Designing a minibinder for DNA polymerase III subunit gamma/tau

Let's begin with a tryptophan, its broad indole ring standing out from a helix among hydrophobic and charged neighbours. It belongs to our target, DNA polymerase III subunit gamma/tau from Actinomycetes, possibly just one domain of that protein. Every structure and outcome here is a model's prediction, plausible but untested by experiment.

Here is the target: MDNLEAPTPQTSGSDLTLDAIKAEWNQLLDQLESRSRTLWLIFFDARLASFDGEVLKLDFRDADKFSTSHDFAFVRDQSKLAILEEIALSIYKVPIKIEVLEFNK

And here is the 67-residue starting binder: QEEEEEAEAEDADVTTDERYYRRTKKKKEALIKEAERIIKKKGIKVKSEEDYREKIIKVLERIERAQ

Predicted complex (target, then binder):
């Protein structure tokens, strides 16, 4: 008598794609805004530049010219990124790391 | 919801991200104006554009902490 169990299909986080992240990104931004309007302001202009299966890179070169400088990087520190990662986990069901692309002009 | 049969078929598709972005620009502007009013009302000195951006964020963070 051998086993006849059918394996349960399990989708791991490594199947997450950039397009899938984009599909729910507005929901992530809505949850971010409900936590803090300031965090939303800092991040809502992000372009989702790349995702390699573990790390999502955000690009802020398209951010509105709210000042003569494009650089909000001084306020996008690790503690704020951790909040994005927390919300992303709740939405996408897999842990992802979120990093901001640095701009060297 | 059916609309004009203009020749917009070639790029009539507005993605969810673009619609979200258009809707939220007014929220961004209102938030920034709220901070700018406080900066002016309190006479906060601004030394540069970088300082201005920093003060906008700091003002908004203080408002949130007070709530």
């Amino acid at each position: 008598m051998d086993n006849l169990e059918a394996p349960t299909p399990q989708t791991s986080g490594s199947d997450l794609t950039l397009d899938a992240i984009k599909a729910e990104w507005n929901q992530l931004l809505d949850q971010l805004e409900s936590r803090s309007r300031t965090l939303w302001l800092i991040f809502f202009d992000a372009r989702l530049a790349s995702f390699d299966g573990e790390v999502l890179k955000l690009d802020f070169r398209d951010a509105d010219k709210f000042s003569t400088s494009h650089d909000f990087a001084f306020v996008r520190d690790q503690s704020k990124l951790a909040i994005l990662e927390e919300i992303a986990l709740s939405i996408y069901k897999v842990p992802i790391k979120i990093e901001v692309l640095e701009f060297n002009k | 919801q059916e609309e004009e049969e203009e020749a917009e078929a070639e790029d009539a598709d507005v993605t969810t991200d673009e619609r979200y972005y258009r809707r939220t620009k007014k929220k961004k502007e209102a938030l920034i104006k709220e901070a700018e009013r406080i900066i002016k009302k309190k006479g906060i000195k601004v030394k540069s554009e970088e300082d201005y951006r920093e003060k906008i964020i700091k003002v908004l963070e203080r408002i949130e902490r007070a709530q």

That tryptophan is target Trp40. The binder's second helix lies across it and nearby Leu41 and Phe44, while the third reaches from the target loop carrying Phe72 to Thr38. Each mutant edits the best binder so far, the parent sequence, and is compared with it. Edits carry forward only where I say so.

Mutant 1. We start with p.Tyr20Phe, p.Ile56Tyr and p.Glu64Met. On the second helix, Tyr20 hydrogen-bonds to target Trp40. On the third, Ile56 has no steady partner, and Glu64 hydrogen-bonds to target Ser36, Thr38 and the backbone of Arg37 and Thr38. By prediction, the trio badly compromises binding, and no reliable pose emerges. Phenylalanine and methionine cannot replace those hydrogen bonds, which may be why.

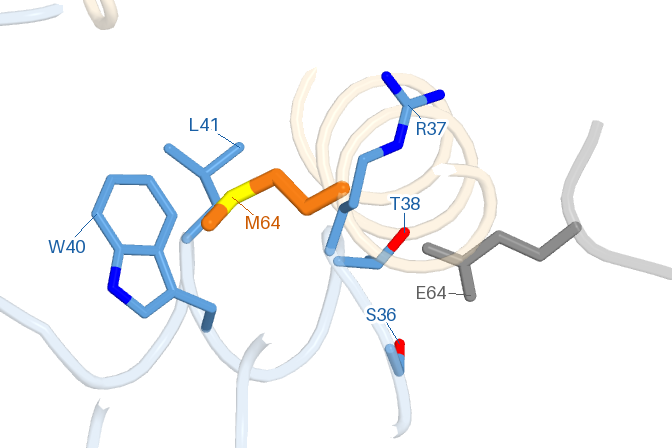
Binder p.Glu64Met overlaid on the parent's pose by target Ser36, Arg37 and Thr38, with the old side chain gray, the new one orange and the target blue. The close-ups each come from a single predicted structure, whose polar contacts are dashed; the text follows the consensus of the predictions, so the two can differ.

Mutant 2. Next come p.Glu54Asp and p.Ile63Val, both on the third helix. Glu54 rests against target Phe74, and Ile63 grazes Arg37. Predicted affinity roughly matches the parent's. Asp54 only brushes Phe74, and Val63 still grazes Arg37, so these peripheral contacts seem to tolerate shorter side chains.

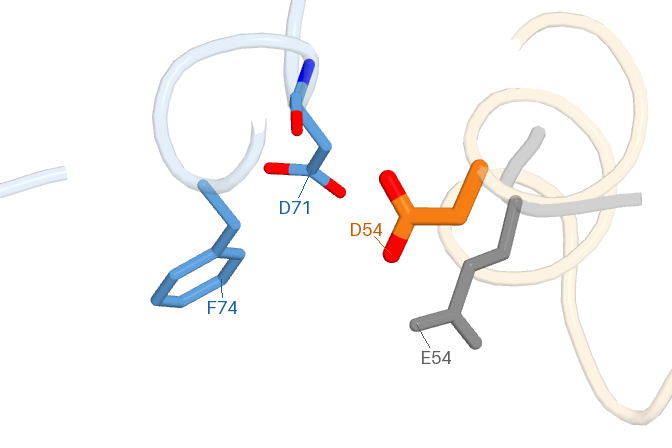
Binder p.Glu54Asp beside target Asp71 and Phe74.

Mutant 3. Now take p.Glu54Val, p.Leu60Phe and p.Glu64Asp. Glu54 meets target Phe74, Leu60 leans on Thr38, and Glu64 holds its hydrogen bonds beside it. In terms of predicted binding, this is a step backward, with no dependable placement. Aspartate keeps the charge but may lack the reach, and phenylalanine may crowd Thr38.

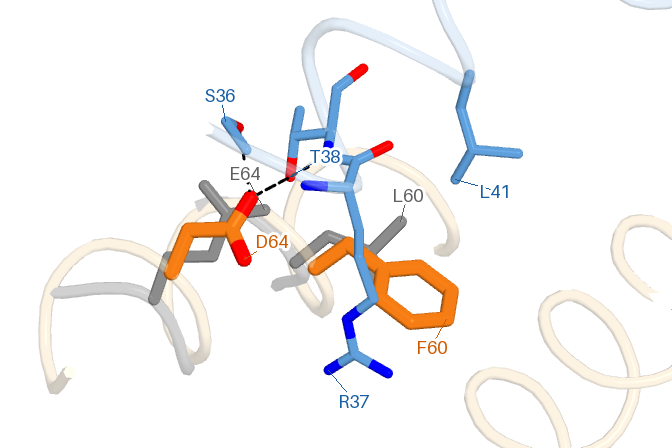
Binder p.Glu64Asp and p.Leu60Phe near target Ser36, Arg37 and Thr38.

Mutant 4. Consider p.Tyr20Trp with p.Arg53Asp. Tyr20 touches target Asn26, Leu29 and Trp40; third-helix Arg53 lies against Ser69, Asp71 and Phe72. The pair is predicted to boost binding, and both edits carry forward. Asp53 hydrogen-bonds to target His70 and preserves a bond to the Asp71 backbone. Trp20 keeps only Asn26, while binder Tyr21 shifts its packing from target Asp45 to Phe66. A short acceptor plausibly suits this loop, though either edit could supply the gain.

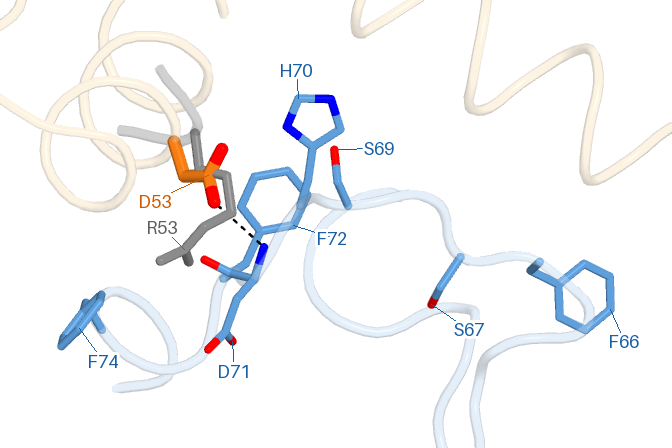
Binder p.Arg53Asp among target His70, Asp71 and Phe72.

Mutant 5. Here we have p.Glu36Arg and p.Glu64Gln. Second-helix Glu36 skims target His70, and Glu64 bonds to the stretch from Ser36 to Thr38. Predicted affinity falls far below the parent's, and the pose is uncertain. Those target residues begin a helix, where free backbone NH groups welcome a negative charge. Neutral glutamine may serve them poorly, although Arg36 could also be responsible.

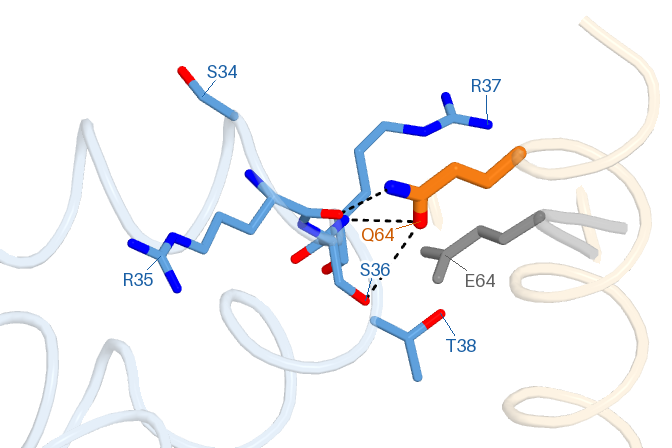
Binder p.Glu64Gln beside target Ser36, Arg37 and Thr38.

Mutant 6. This one combines p.Leu31Lys, p.Glu34Asp and p.Glu50Asp. On the second helix, Leu31 nestles against target Arg37, Trp40 and Leu41, and Glu34 forms a salt bridge with Arg37. Third-helix Glu50 grazes Phe74. For predicted binding, it is a long step backward, with no convincing complex. I suspect the lysine, which brings positive charge to a greasy patch beside an arginine.

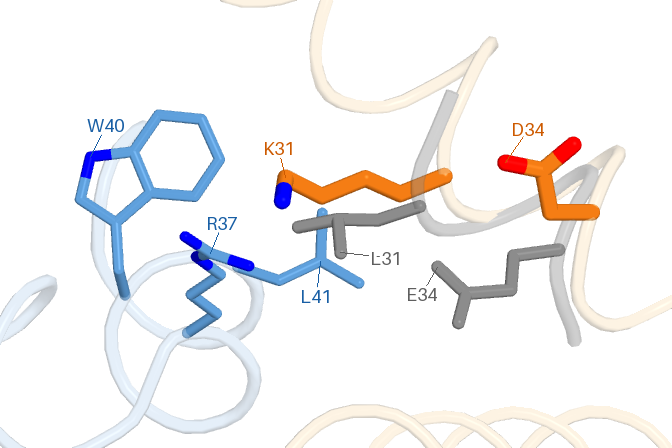
Binder p.Leu31Lys and p.Glu34Asp facing target Arg37, Trp40 and Leu41.

Mutant 7. Turn to p.Ile56Val, p.Glu61Lys and p.Glu64Arg, all on the third helix. Ile56 now contacts target Phe72, Glu61 pairs with Lys80, and Glu64 caps the helix at Thr38. The model expects severely compromised binding and cannot settle on a pose. The charge reversals probably set lysine against lysine and offer hydrogen-bond donors where acceptors are needed.

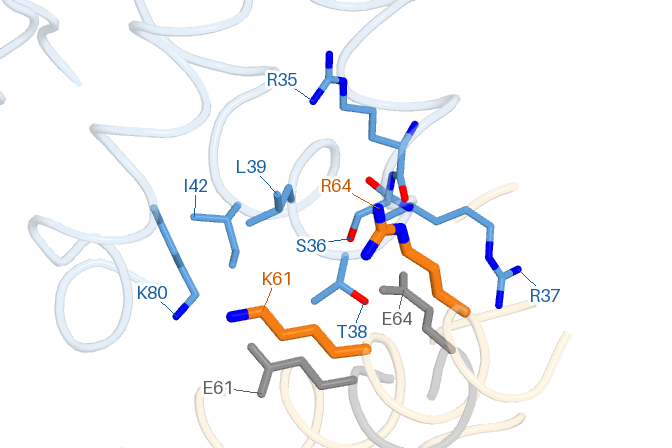
Binder p.Glu64Arg and p.Glu61Lys overlaid on the parent's pose near target Arg37, Thr38 and Lys80.

Mutant 8. Now for p.Ile32Leu, p.Glu34Arg and p.Glu64Thr. Second-helix Ile32 sits against target Leu41 and His70, Glu34 pairs with Arg37, and Glu64 bonds around Thr38. Computed affinity drops steeply, leaving no trustworthy pose. Arg34 may repel Arg37, and threonine has neither glutamate's length nor its charge.

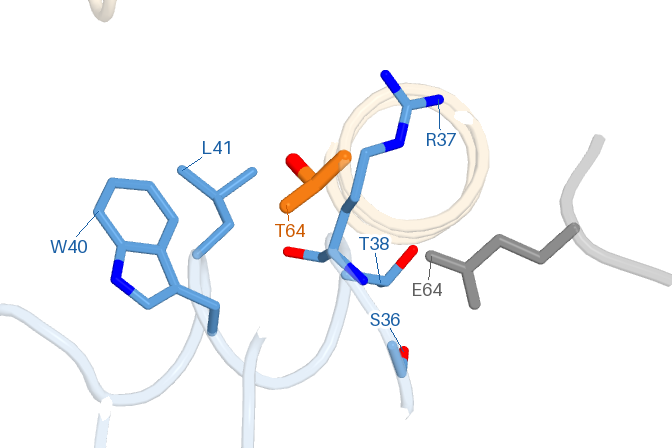
Binder p.Glu64Thr overlaid on the parent's pose by target Ser36, Arg37 and Thr38.

Mutant 9. Take p.Thr24Asn, p.Lys25Leu and p.Ile57Val. On the second helix, Thr24 touches target Trp40 and Phe44, and Lys25 brushes Phe66. On the third, Ile57 contacts Thr38, Ile42, Phe72 and Val75. Predicted binding improves, giving us a new parent sequence. Asn24 keeps both aromatic partners, Leu25 settles against Phe66, and Val57 relinquishes only Thr38. Binder Trp20 now reaches target Phe44 and hydrogen-bonds to Asp30. The second helix may simply seat better, but we cannot credit any single edit.

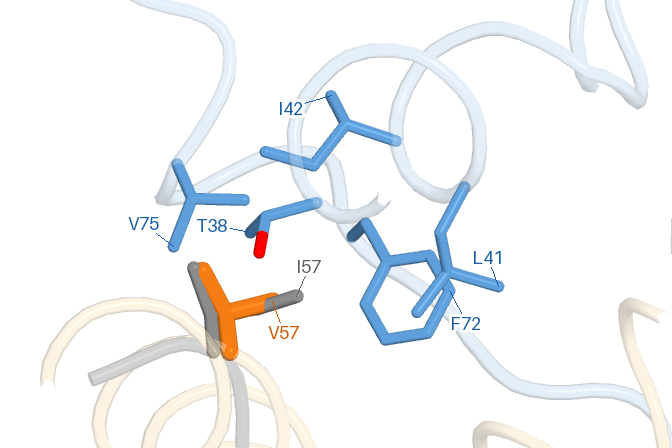
Binder p.Ile57Val among target Thr38, Ile42, Phe72 and Val75.

Mutant 10. Next are p.Ile32Met, p.Glu50Val and p.Leu60Thr. Ile32 lies against target Leu41 and His70, Glu50 against Phe74, and Leu60 against Thr38. According to the model, these compromise binding. The new residues keep those partners, and Met32 adds Phe72, but binder Glu61 loses its salt bridge to target Lys80. That loss may outweigh the added packing.

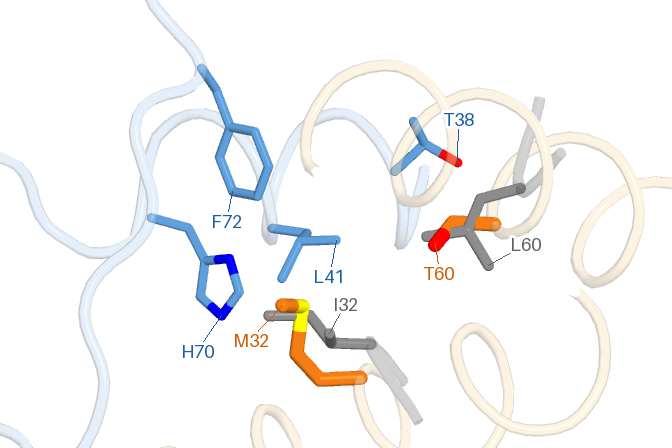
Binder p.Ile32Met and p.Leu60Thr near target Thr38, Leu41, His70 and Phe72.

Mutant 11. Consider p.Glu49Gln and p.Tyr52Leu on the third helix. Glu49 has no regular partner, and Tyr52 just skims target His70. Expected affinity stays about level with the parent's. Gln49 now grazes His70 and Leu52 has no steady contact, suggesting that both positions lie at the rim.

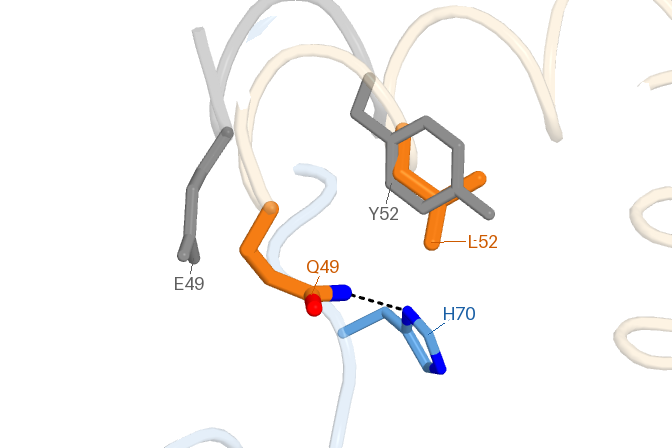
Binder p.Glu49Gln and p.Tyr52Leu near target His70.

Mutant 12. Here are p.Trp20Phe, p.Ile56Gly and p.Glu61Val. Trp20 spans target Asn26, Leu29, Asp30 and Phe44; Ile56 brushes Leu41, His70 and Phe72; Glu61 pairs with Lys80. In predicted binding, this is a major setback, without a reliable pose. Phenylalanine cannot donate a hydrogen bond to Asp30, valine cannot form a salt bridge, and glycine tends to loosen helices. Any of these could matter.

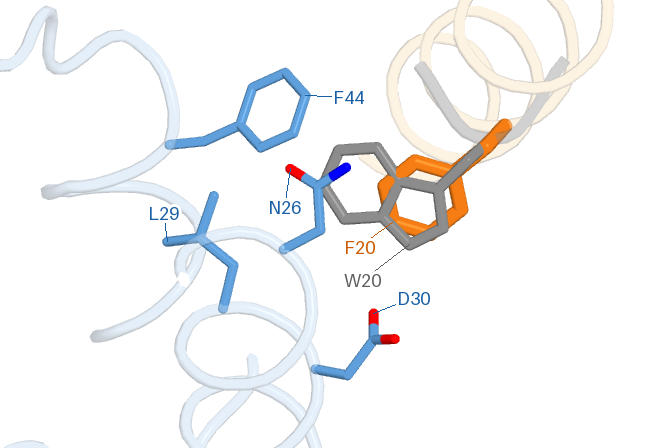
Binder p.Trp20Phe overlaid on the parent's pose by target Asn26, Leu29, Asp30 and Phe44.

Mutant 13. Now p.Lys27Arg, p.Lys28Arg and p.Glu54Ala. On the second helix, Lys27 pairs with target Glu33, while Lys28 stretches over Trp40, Leu41 and Phe44 to pair with Asp45. Glu54 only grazes Val75. The set is predicted to strengthen binding and becomes the parent sequence. Both salt bridges survive, Arg28 adds a hydrogen bond to the Leu41 backbone, and Ala54 has no steady contact. Binder Leu25 also gains target Phe44, and binder Glu36 hydrogen-bonds to target His70. Arginine's extra donors plausibly contribute.

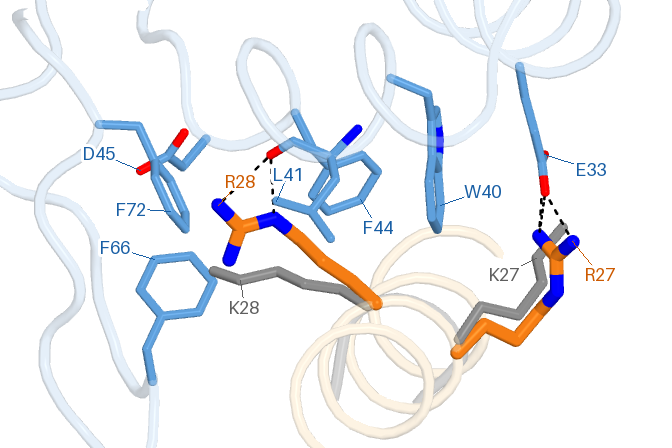
Binder p.Lys28Arg and p.Lys27Arg facing target Glu33, Trp40, Leu41, Phe44 and Asp45.

Mutant 14. Take p.Leu25Phe with p.Glu61Pro. Leu25 rests on target Phe44, and Glu61 touches Thr38 and pairs with Lys80. Predicted affinity decreases sharply. Phe25 extends its contacts to Phe66 and Ser67, but Pro61 hardly meets Thr38 and has no salt bridge, and binder Glu64 lets go of target Ser36. Proline probably distorts the third helix, outweighing new contacts elsewhere.

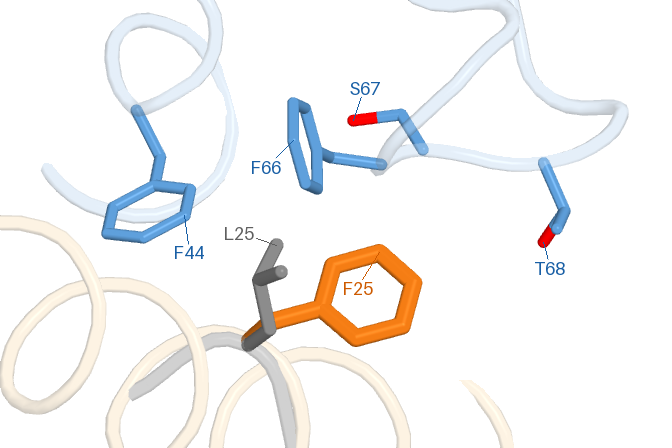
Binder p.Leu25Phe beside target Phe44, Phe66 and Ser67.

Mutant 15. We come to p.Glu36Lys and p.Tyr52Leu. Glu36 hydrogen-bonds to target His70, which Tyr52 grazes. Modelled binding takes a step backward. Lys36 only skims His70 and Leu52 loses touch, although binder Asp17 gains a hydrogen bond to target Asn26. Since p.Tyr52Leu was tolerated in mutant 11, the lysine is the likelier cause.

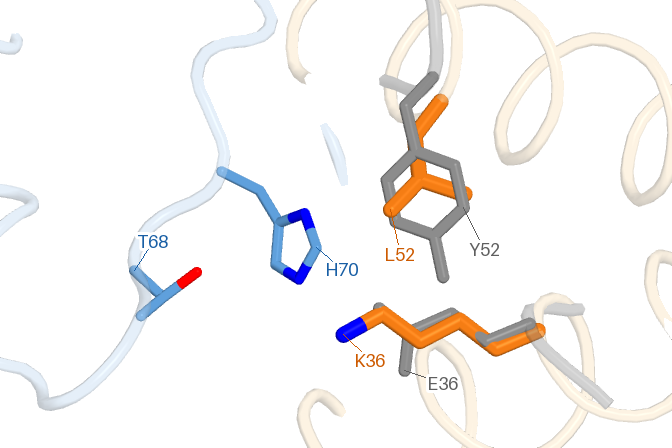
Binder p.Glu36Lys and p.Tyr52Leu near target Thr68 and His70.

Mutant 16. This one carries p.Trp20Arg, p.Glu36Lys and p.Glu50Ile. Trp20 covers target Asn26, Leu29, Asp30 and Phe44, Glu36 bonds to His70, and Glu50 leans on Phe74. The prediction is for much weaker binding. Lys36 does hydrogen-bond to His70 here, and Ile50 keeps Phe74, but Arg20 retains only Asn26, and binder Arg28 loses its backbone bond. Losing the broad ring seems the main cost.

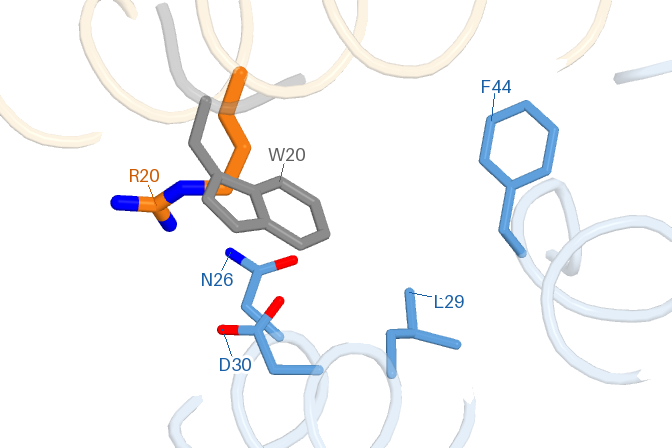
Binder p.Trp20Arg facing target Asn26, Leu29, Asp30 and Phe44.

Mutant 17. Consider p.Arg27Lys with p.Glu36Lys. Arg27 pairs with target Glu33, and Glu36 bonds to His70. Computed affinity decreases relative to the parent. Lys27 preserves the salt bridge, but Lys36 merely brushes His70. Binder Arg28 loses its bond to target Leu41, and binder Glu50 sits near the like-charged target Asp71. Every mutant with a basic residue at binder position 36 has fared worse, hinting that the acid fits better.

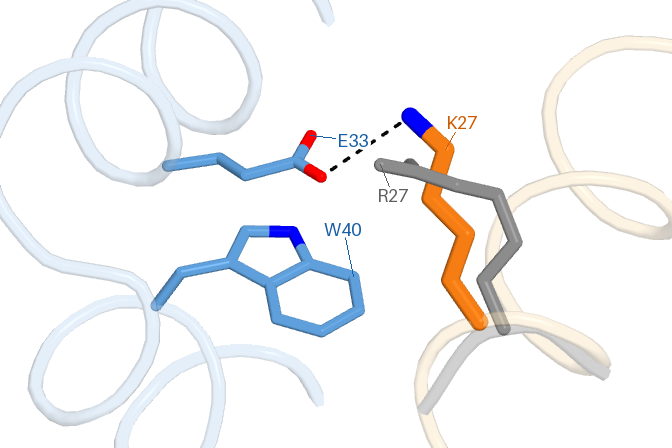
Binder p.Arg27Lys beside target Glu33 and Trp40.

Mutant 18. Now p.Trp20Arg comes with p.Glu49Gln. Trp20 bonds to target Asp30 and rests on Asn26, Leu29 and Phe44; Glu49 has no steady partner. For predicted binding, this is a large step down. Arg20 forms a salt bridge with Asp30, and Gln49 bonds to the Ser69 backbone. Yet the ring's packing is gone, and binder Arg28, Leu31 and Ile32 each lose a contact. With p.Glu49Gln tolerated in mutant 11, a salt bridge seems a poor substitute for the indole.

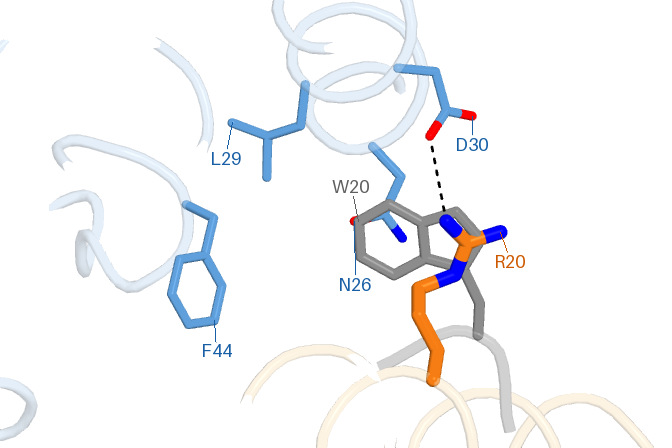
Binder p.Trp20Arg with target Asn26, Leu29, Asp30 and Phe44.

Mutant 19. Take p.Asp17Gln and p.Tyr21Glu on the second helix. Asp17 grazes target Asn26, and Tyr21 lies against Phe44. The model predicts badly compromised binding. Neither new residue holds a contact, and binder Trp20 slips off target Asp30 and Phe44. Tyr21 probably helps seat its neighbour, a job ill suited to an acid near the target's Asp45.

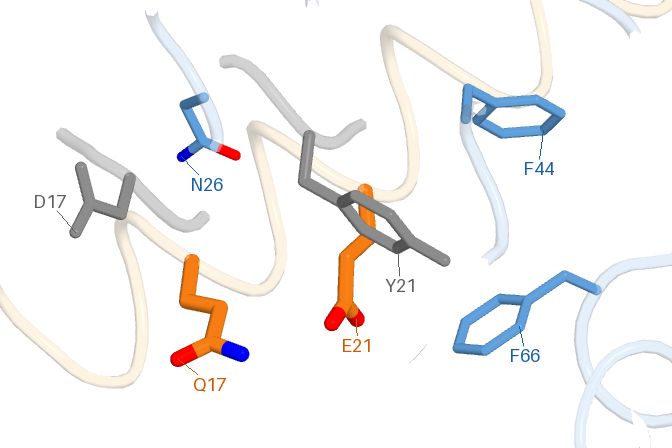
Binder p.Tyr21Glu and p.Asp17Gln near target Asn26, Phe44 and Phe66.

The best design overall is mutant 13, which inherits the edits of mutants 4 and 9. It has a confidently modelled interface and is predicted to bind far better than the starting binder.

Its sequence is: QEEEEEAEAEDADVTTDERWYRRNLKRREALIKEAERIIKKKGIKVKSEEDYDAKIVKVLERIERAQ

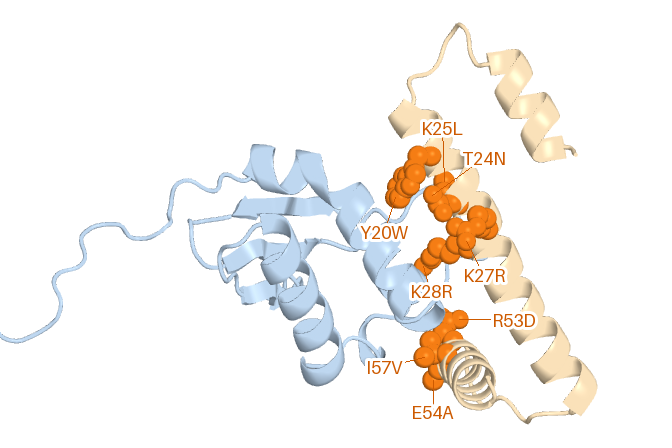
The final complex, with the target pale blue, the binder pale orange and side chains that differ from the start as orange spheres.

So what does this target want? Remembering that the edits always came in groups, the predictions favor a second helix that covers target Trp40, Leu41 and Phe44. That means binder tryptophan at 20, also bonding to target Asp30, tyrosine at 21, compact asparagine at 24, and aliphatic side chains at 25, 31 and 32. Arginines at 27 and 28 answer target Glu33 and Asp45.

Acids are favored at binder 36 and 53, facing target His70. Along the third helix, aliphatic residues at 56, 57 and 60 meet target Phe72, Ile42 and Thr38, while glutamates at 61 and 64 engage Lys80 and the start of the Thr38 helix. Binder positions 49, 52, 54 and 63 look more forgiving.

The predictions argue against replacing binder Glu64, even with aspartate or glutamine, against trading the rings at 20 and 21 for charges, against positive residues at 31, 34, 36 or 61, and against proline or glycine within the third helix.